# Exploring mutations in a minibinder for a BFD-like domain protein

The target is the BFD-like [2Fe-2S]-binding domain-containing protein from a Deltaproteobacteria bacterium.

Target sequence: MDELEQKARERAVIENLKPACLCNKIRKGTVLKAIQAGAKTFEQVGKRTGVGTGPCGGRRCGSLVRGMLGEPVVTCGDCGWPILSASSPQVCPRCEYARQES

Starting binder, the first parent: SRELIRLASEMMDLMERGDNLFDRFERIKRRMSRRERRKLRRLFRRVFRAIARLHKMVNEEGPSEEEMRRIRRLEREISRLLDEIERELNS

A model of the two together, with the target as the first chain:
């Protein structure tokens, strides 16, 4: 019982440390706190956390946040980075580039 | 695990640096020679593949000490590739 609860706590800590927005070094836990505090839209999360305000404008880093707000997401087949499930192709922009032939 | 937290933070820095250098490359690539563009595309493909491996490893639950050593080595490799990319962009 303690073991199961301890493992759940460890998974939550690791999940909250995973990146949500790399342009501004925003972790998933920071975004979750903003949503729990009442942020309802991507723009509101951005105002509270900095997500989507970097050079990419949210292109690379916004899909996790939109997923937490209710948009369907999947994970990139090559690296696990979250992407919107409506995306085509279903790999993140970095891995799409890495797949290109020169 | 304090080490995993540190490695995840370093991964975020490396990914950010890679994205910023790529955006810079995309802005100036029309002014570069075909040879220069080809070299940079190869370097970016290599660095993005390494970043993909890094992200998968950092996302794995409970990495072993050996996996942690592999993460550290991969972060050093990515850093070296980004340094080379930056030198090419500055040349």
């Amino acid at each position: 019982m303690d073991e199961l609860e301890q493992k759940a706590r460890e998974r939550a800590v690791i999940e909250n440390l995973k990146p949500a927005c790399l342009c501004n070094k925003i972790r998933k836990g920071t975004v979750l706190k903003a949503i729990q505090a009442g942020a309802k839209t991507f723009e509101q999360v951005g105002k509270r956390t900095g997500v989507g305000t970097g050079p990419c404008g949210g292109r690379r880093c916004g899909s996790l946040v939109r997923g937490m707000l209710g948009e369907p997401v999947v994970t990139c087949g090559d690296c696990g980075w979250p992407i919107l499930s409506a995306s085509s192709p279903q790999v993140c922009p970095r891995c799409e580039y890495a797949r290109q032939e020169s | 695990s304090r080490e995993l937290i540190r490695l995840a933070s370093e991964m975020m820095d490396l990914m950010e640096r890679g994205d910023n250098l790529f955006d810079r490359f995309e802005r100036i690539k029309r002014r570069m020679s075909r040879r220069e563009r080809r070299k940079l595309r190869r370097l970016f493909r290599r660095v993005f593949r390494a970043i993909a491996r890094l992200h998968k490893m950092v996302n794995e639950e409970g990495p072993s000490e050996e996996e942690m050593r592999r993460i550290r080595r991969l972060e050093r490799e990515i850093s070296r590739l980004l340094d080379e990319i930056e030198r090419e962009l500055n040349s």

All structures and binding effects described here are computed predictions, not measurements.

## Trial 1: H55I

Imagine a binder that differs from the parent only by H55I. How does its affinity compare?

Result: Predicted affinity is roughly unchanged, so the parent stays. His55, in the binder's second helix, hydrogen-bonds to the backbone of target Cys79 and rests against Gly80 and Trp81. Isoleucine loses that bond but packs against Cys79 and Trp81, which may compensate.

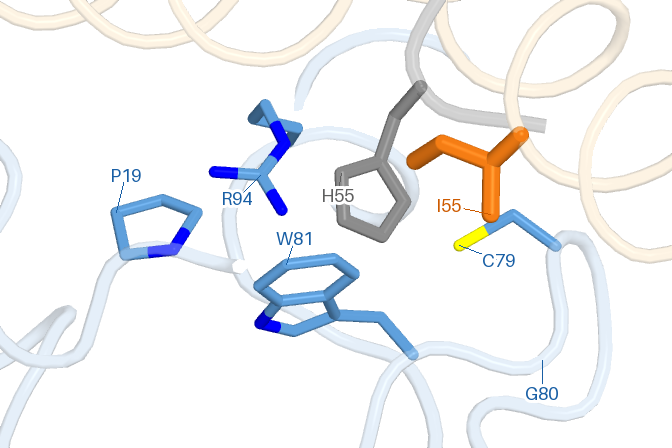
H55I near target Cys79, Gly80 and Trp81, with the old side chain gray, the new one orange and target residues blue. These views use one predicted model apiece and draw its polar contacts as dashes; only those that persist from model to model count as bonds in the text.

## Trial 2: V58M

What does V58M do to the interaction?

Result: Nothing notable is predicted, and the parent stays. Neither side chain at this second-helix position touches the target consistently. Elsewhere, binder Met12 and Asn59 reach target Lys18, while Met12 leaves target Leu22.

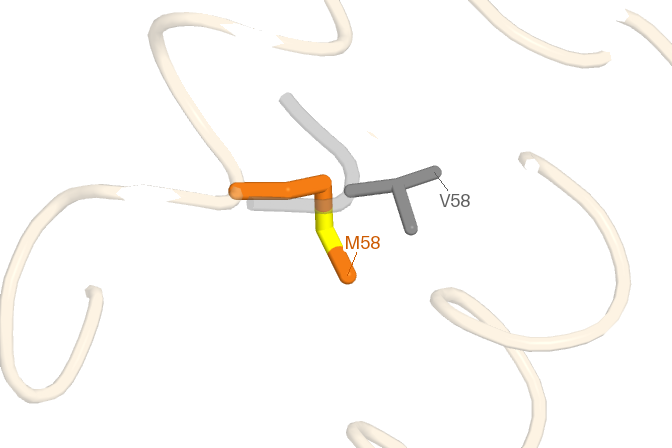
V58M, with no target residue near enough to draw.

## Trial 3: D19A

Is D19A likely to harm binding?

Result: Yes, severe harm is predicted. Asp19, in the binder's first helix, forms salt bridges with target Arg60 and Arg94. The variant has no reliable bound structure, plausibly because alanine offers these positive residues no countercharge.

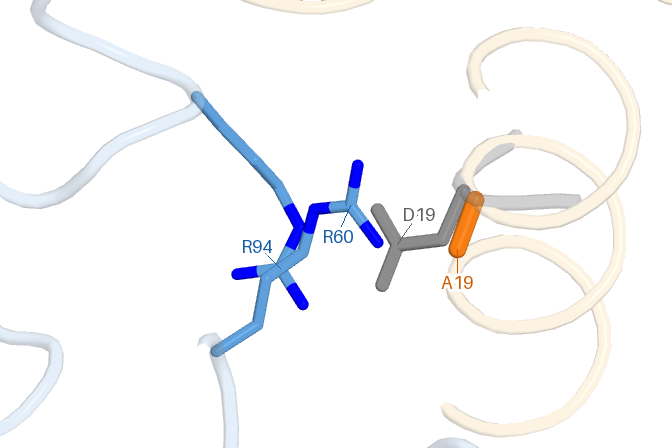
D19A overlaid on the parent's pose, beside target Arg60 and Arg94.

## Trial 4: F22M

If we introduce F22M, should the binder improve?

Result: No, a decline is expected. Phe22, in the first helix, lies against target Tyr97. The variant's placement is uncertain, but flexible methionine may match that aromatic surface less well than a flat ring does.

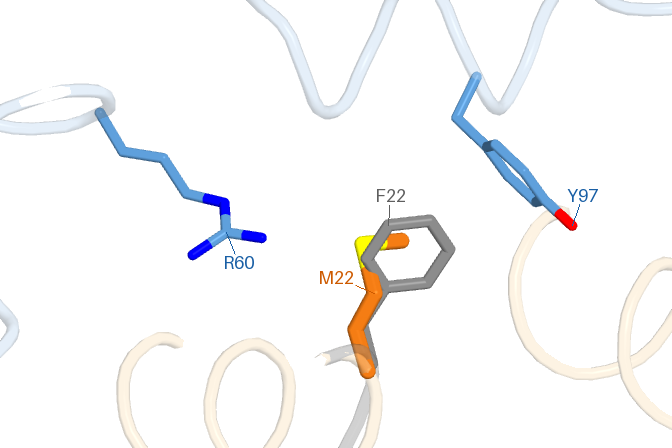
F22M overlaid on the parent's pose, beside target Arg60 and Tyr97.

## Trial 5: R45P

Suppose R45P is present. Does the binder become poorer?

Result: Yes, it is predicted to be poorer. Arg45, in the second helix, packs against target Tyr97, Ala98 and Ser102 and hydrogen-bonds to Ser102. No dependable complex emerges with proline, which lacks arginine's reach and may also distort the helix.

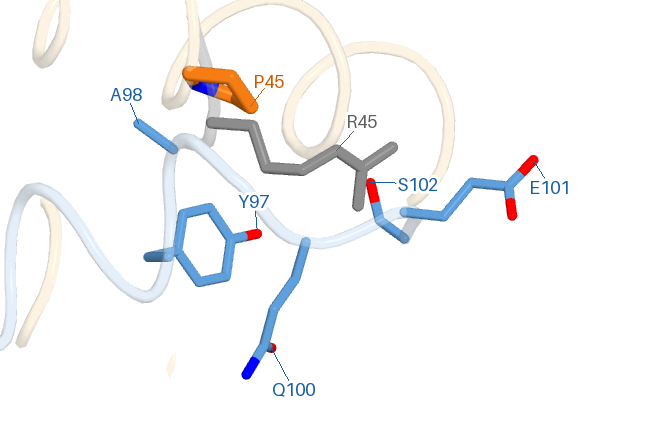
R45P near target Tyr97, Ala98 and Ser102.

## Trial 6: D19H

How does affinity compare with the parent's when only D19H is added?

Result: Predicted affinity is lower. The binding geometry is unclear, but histidine is mostly uncharged and probably cannot replace the salt bridges to target Arg60 and Arg94. Its polarity may explain why it costs less than alanine.

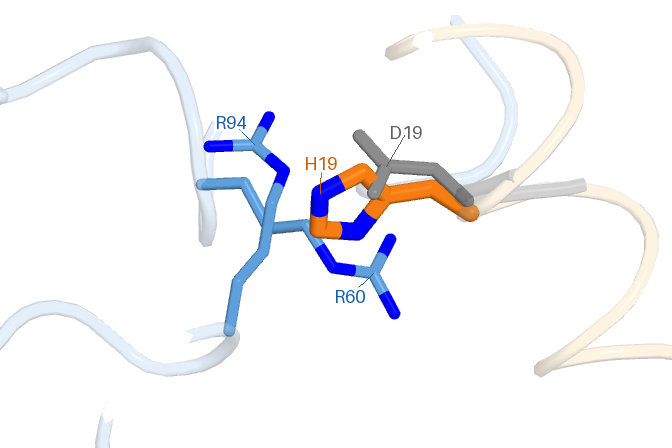
D19H overlaid on the parent's pose, beside target Arg60 and Arg94.

## Trial 7: E16R/F22M/H55I/K56R

What does E16R/F22M/H55I/K56R do to the interaction?

Result: It loosens the modelled interaction. In the parent, Glu16 touches target Lys25, Phe22 meets target Tyr97, and His55 and Lys56 meet target Cys79. The new contacts are uncertain. Arginine may repel Lys25, but F22M is already unfavorable alone, so the blame cannot be assigned.

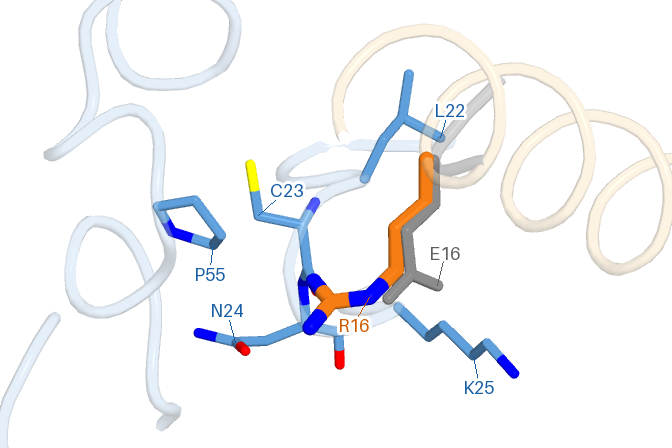
E16R overlaid on the parent's pose, near target Leu22, Cys23 and Lys25.

## Trial 8: E16Q/D23N/F48N/E61D

Is E16Q/D23N/F48N/E61D likely to be harmful?

Result: Yes, weaker binding is predicted. The binder loses negative charges beside target Lys25 (E16Q) and Arg60 (D23N), as well as a ring against target Arg94 and Tyr97 (F48N). E61D shortens a loop residue that pairs with target Arg11. The variant cannot be placed reliably, and any of these mutations could contribute.

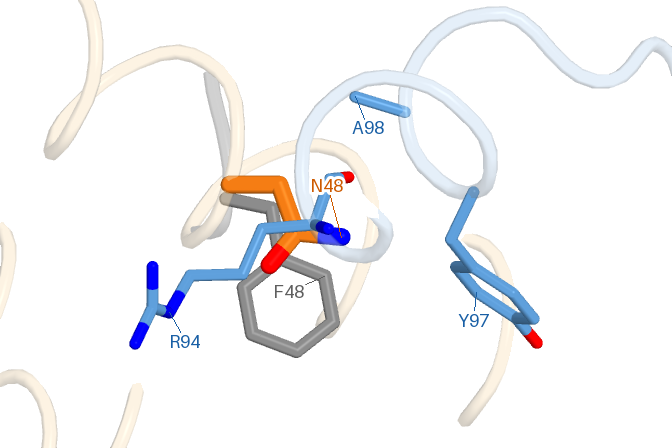
F48N overlaid on the parent's pose, near target Arg94, Tyr97 and Ala98.

## Trial 9: R45S

Should we expect R45S to improve the binder?

Result: No, the prediction is a decline. Serine, like proline, leaves the bound arrangement uncertain. Since it is less disruptive to a helix, the shared problem may be losing arginine's long reach along target Tyr97, Ala98 and Ser102.

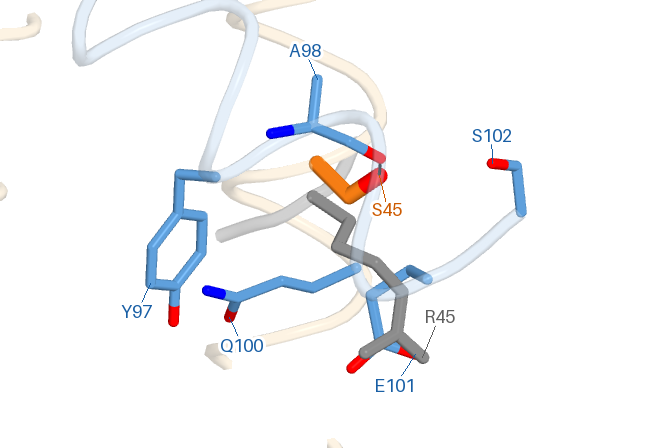
R45S near target Tyr97, Ala98 and Ser102.

## Trial 10: E16Y/N20F/A52I/E61Y

Suppose the binder carries E16Y/N20F/A52I/E61Y. Is it poorer?

Result: Yes, poorer binding is expected. The parent's Glu16, Ala52 and Glu61 meet target Lys25, Cys79 and Arg11 respectively, while Asn20 has no regular partner. Every replacement is bulkier. Crowding or loss of the Arg11 salt bridge could matter, but there is no trustworthy structure to tell.

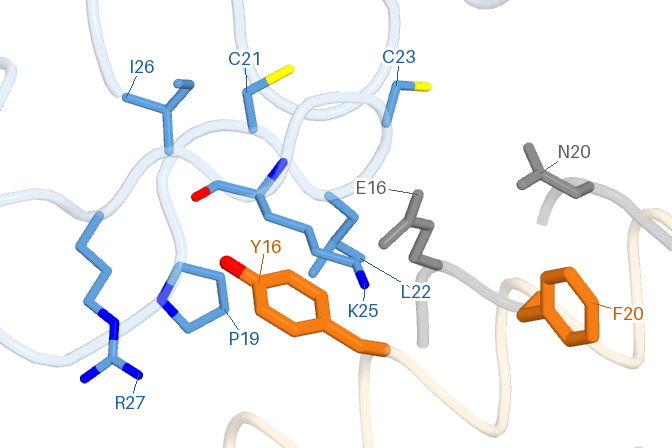
E16Y/N20F near target Leu22, Cys23 and Lys25.

## Trial 11: E16S

Imagine the parent with only E16S changed. How does its affinity compare?

Result: Predicted affinity is higher, and this variant becomes the parent. Glu16, in the first helix, rests against target Lys25. Serine keeps that contact, packs against target Leu22 and hydrogen-bonds to its backbone, suggesting that a small polar residue fits this loop closely. Binder Asp19 also gains contact with Leu22 as binder Met12 loses it, and binder Asn59 hydrogen-bonds to target Lys18.

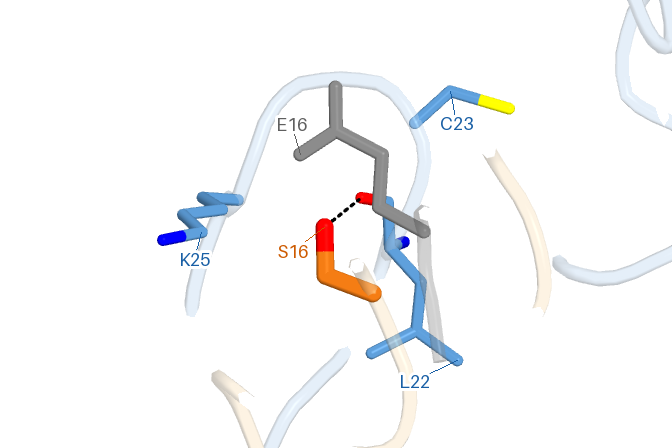
E16S beside target Leu22, Cys23 and Lys25.

## Trial 12: M11V

How does M11V affect the interaction?

Result: The modelled interaction holds, and the parent stays. Met11, in the first helix, only grazes target Pro19. Valine makes no lasting contact, but there seems to be little to lose.

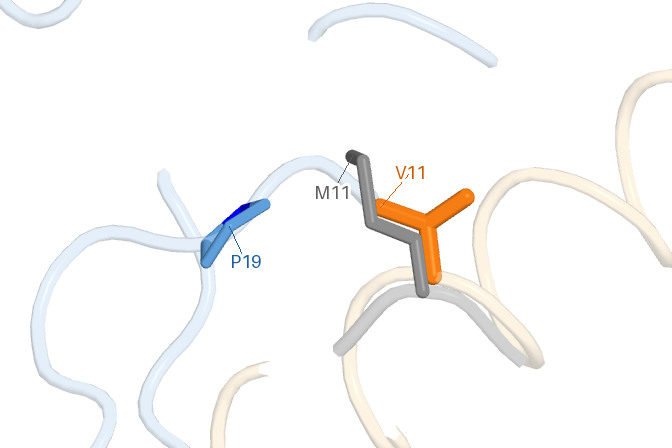
M11V near target Pro19.

## Trial 13: M15L/D19S/D23E/K56R

Is M15L/D19S/D23E/K56R likely to harm binding?

Result: Yes, a large loss is predicted. In the parent, Met15 touches target Leu22 and Trp81, Asp23 pairs with target Arg60, and Lys56 meets target Cys79. Their replacements are conservative, whereas D19S removes the charge facing target Arg60 and Arg94. That makes D19S a suspect, although it is not tested alone and the new contacts are unresolved.

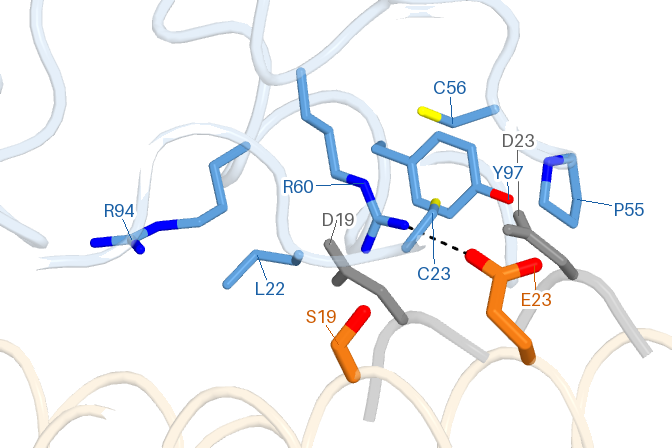
D19S/D23E near target Leu22, Pro55, Arg60 and Arg94.

## Trial 14: M15K/F48Q/H55V/K56Y

If we introduce M15K/F48Q/H55V/K56Y, should binding improve?

Result: No, a steep decline is expected. M15K puts a charge where methionine meets target Leu22 and Trp81, and F48Q removes the ring against target Arg94 and Tyr97. The other mutations alter residues beside target Cys79. Lost hydrophobic packing is plausible, though no convincing complex is available to confirm it.

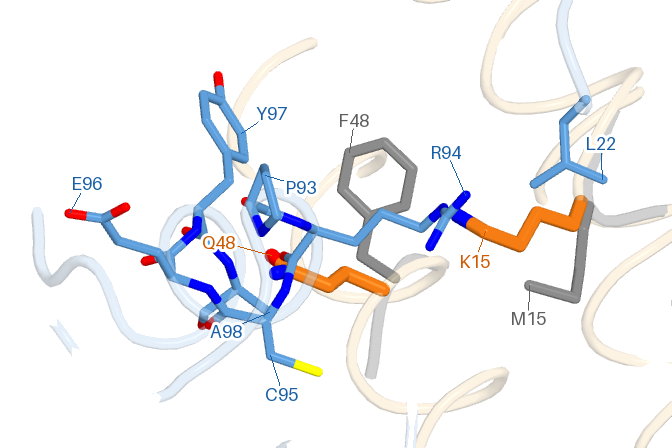
M15K/F48Q overlaid on the parent's pose, near target Leu22, Arg94 and Tyr97.

## Trial 15: M12F/D23Y/V47L/I51E

Suppose M12F/D23Y/V47L/I51E is present. Does the binder become poorer?

Result: No, it is predicted to be far better, and all four mutations join E16S in the new parent. In the first helix, Phe12 covers the same target residues as Met12: Pro19, Lys25, Ile26 and Arg27. Binder Tyr23 gives up aspartate's salt bridge to target Arg60, but extends its packing from Pro55 to Cys23 and Cys56. Second-helix positions 47 and 51 have no consistent target contact before or after.

Binder Ile5 and Asn59 gain packing against target Val13 and Lys18, respectively. Meanwhile, binder Asp13 loses its salt bridge to target Lys25, Met15 leaves target Trp81, and Ser16 stops packing against target Leu22. The new rings may fit the target's loops better, but no single mutation can be credited.

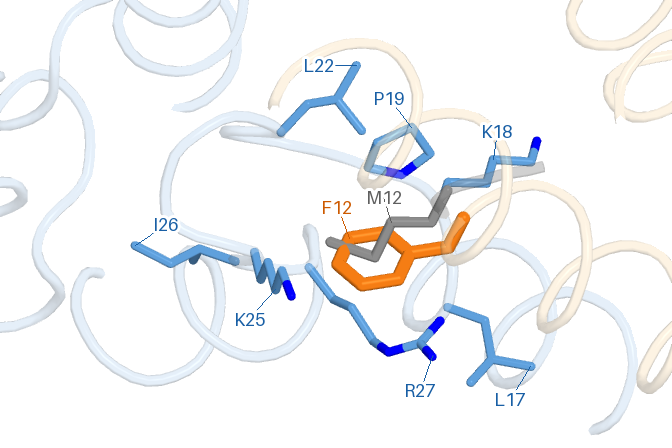
M12F beside target Pro19, Lys25, Ile26 and Arg27.

## Trial 16: R38A

With R38A as the only difference from the parent, how does affinity compare?

Result: Computed affinity is comparable, so the parent stays. Neither arginine nor alanine at this second-helix position engages the target steadily, which probably explains the tolerance.

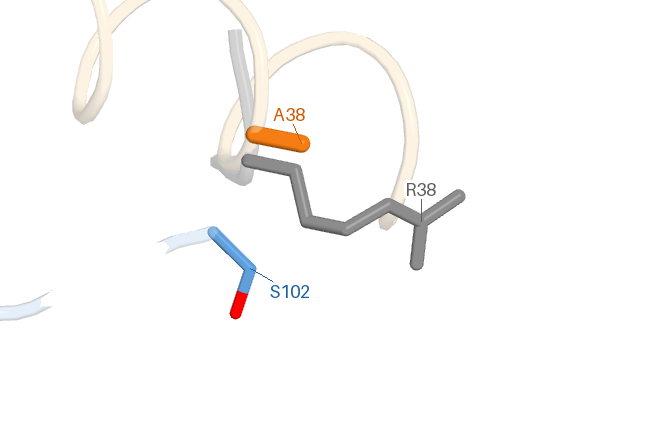
R38A near target Ser102.

## Trial 17: A8F/M11Y/R41W/R45Y

What does A8F/M11Y/R41W/R45Y do to the interaction?

Result: It greatly loosens the predicted interaction. Binder Ala8, Met11 and Arg41 only brush the target, whereas Arg45 lies along target Tyr97 and Ala98 and hydrogen-bonds to the Gln100 backbone. The variant has no clear binding geometry. Losing Arg45 may hurt again, and the large rings may crowd the interface's edges.

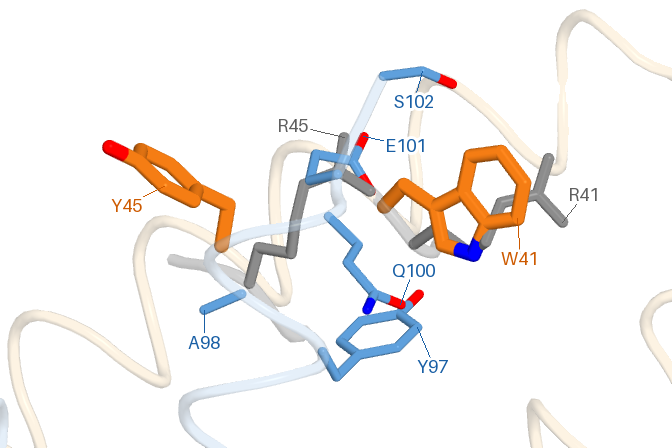
R41W/R45Y near target Tyr97, Ala98, Gln100 and Ser102.

## Trial 18: H55Y

Is H55Y likely to be harmful?

Result: No, a benefit is predicted, and the mutation is kept. Tyrosine gives up histidine's hydrogen bond to the backbone of target Cys79, but packs against Pro19 and Cys79 as well as Trp81. Elsewhere, binder Tyr23 gains a hydrogen bond to target Arg94, and binder Lys56 loses one to the backbone of target Gly77. The ring's reach to Pro19 may explain why tyrosine helps where isoleucine, in an earlier parent, is neutral.

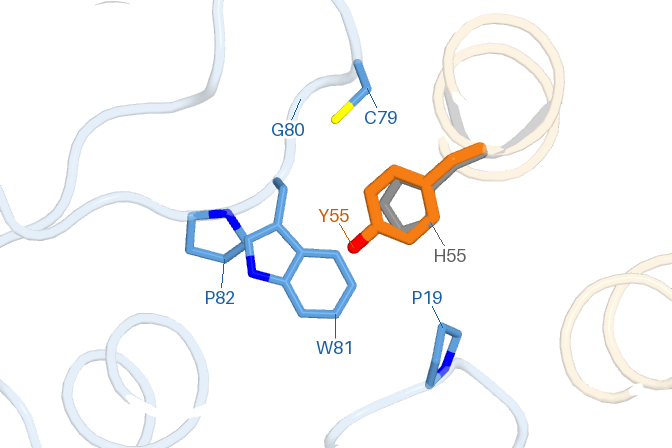
H55Y beside target Pro19, Cys79 and Trp81.

## The final design and what the target favors

The best design carries M12F/E16S/D23Y/V47L/I51E/H55Y and is predicted to bind far better than the start, with a confidently modelled interface.

Final sequence: SRELIRLASEMFDLMSRGDNLFYRFERIKRRMSRRERRKLRRLFRRLFRAEARLYKMVNEEGPSEEEMRRIRRLEREISRLLDEIERELNS

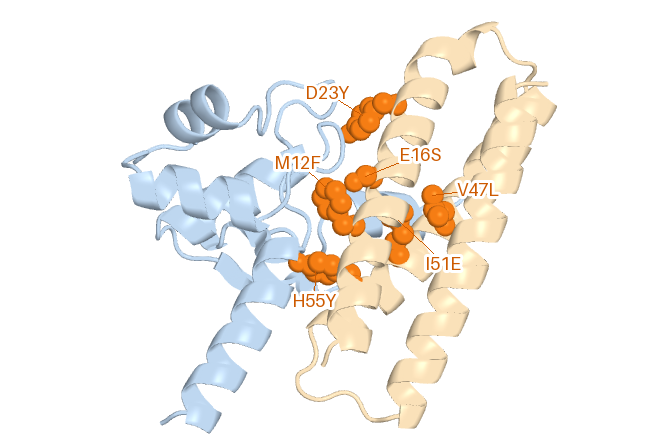
The final complex, with the target pale blue, the binder pale orange and side chains that differ from the start as orange spheres.

On the binder's first helix, the predictions favor negatively charged Asp19, which ends up paired with target Arg94, small polar Ser16 beside target Lys25, and aromatic Phe22 against target Tyr97. Phe12 and Tyr23 lay rings against the target's loops, though they are supported only as a group with Leu47 and Glu51.

On the second helix, they favor long, hydrogen-bonding Arg45 along target Tyr97 to Gln100, and aromatic Tyr55 against target Pro19, Cys79 and Trp81. The binder's hydrophobic Met15 and Phe48 also look worth keeping, although neither is mutated alone.

The predictions argue against neutralizing Asp19, shortening Arg45 or removing the ring of Phe22, and they disfavor the bulky combinations tried at positions 16/20/52/61 and 8/11/41/45. Single mutations at the peripheral binder positions 11, 38 and 58 make little predicted difference.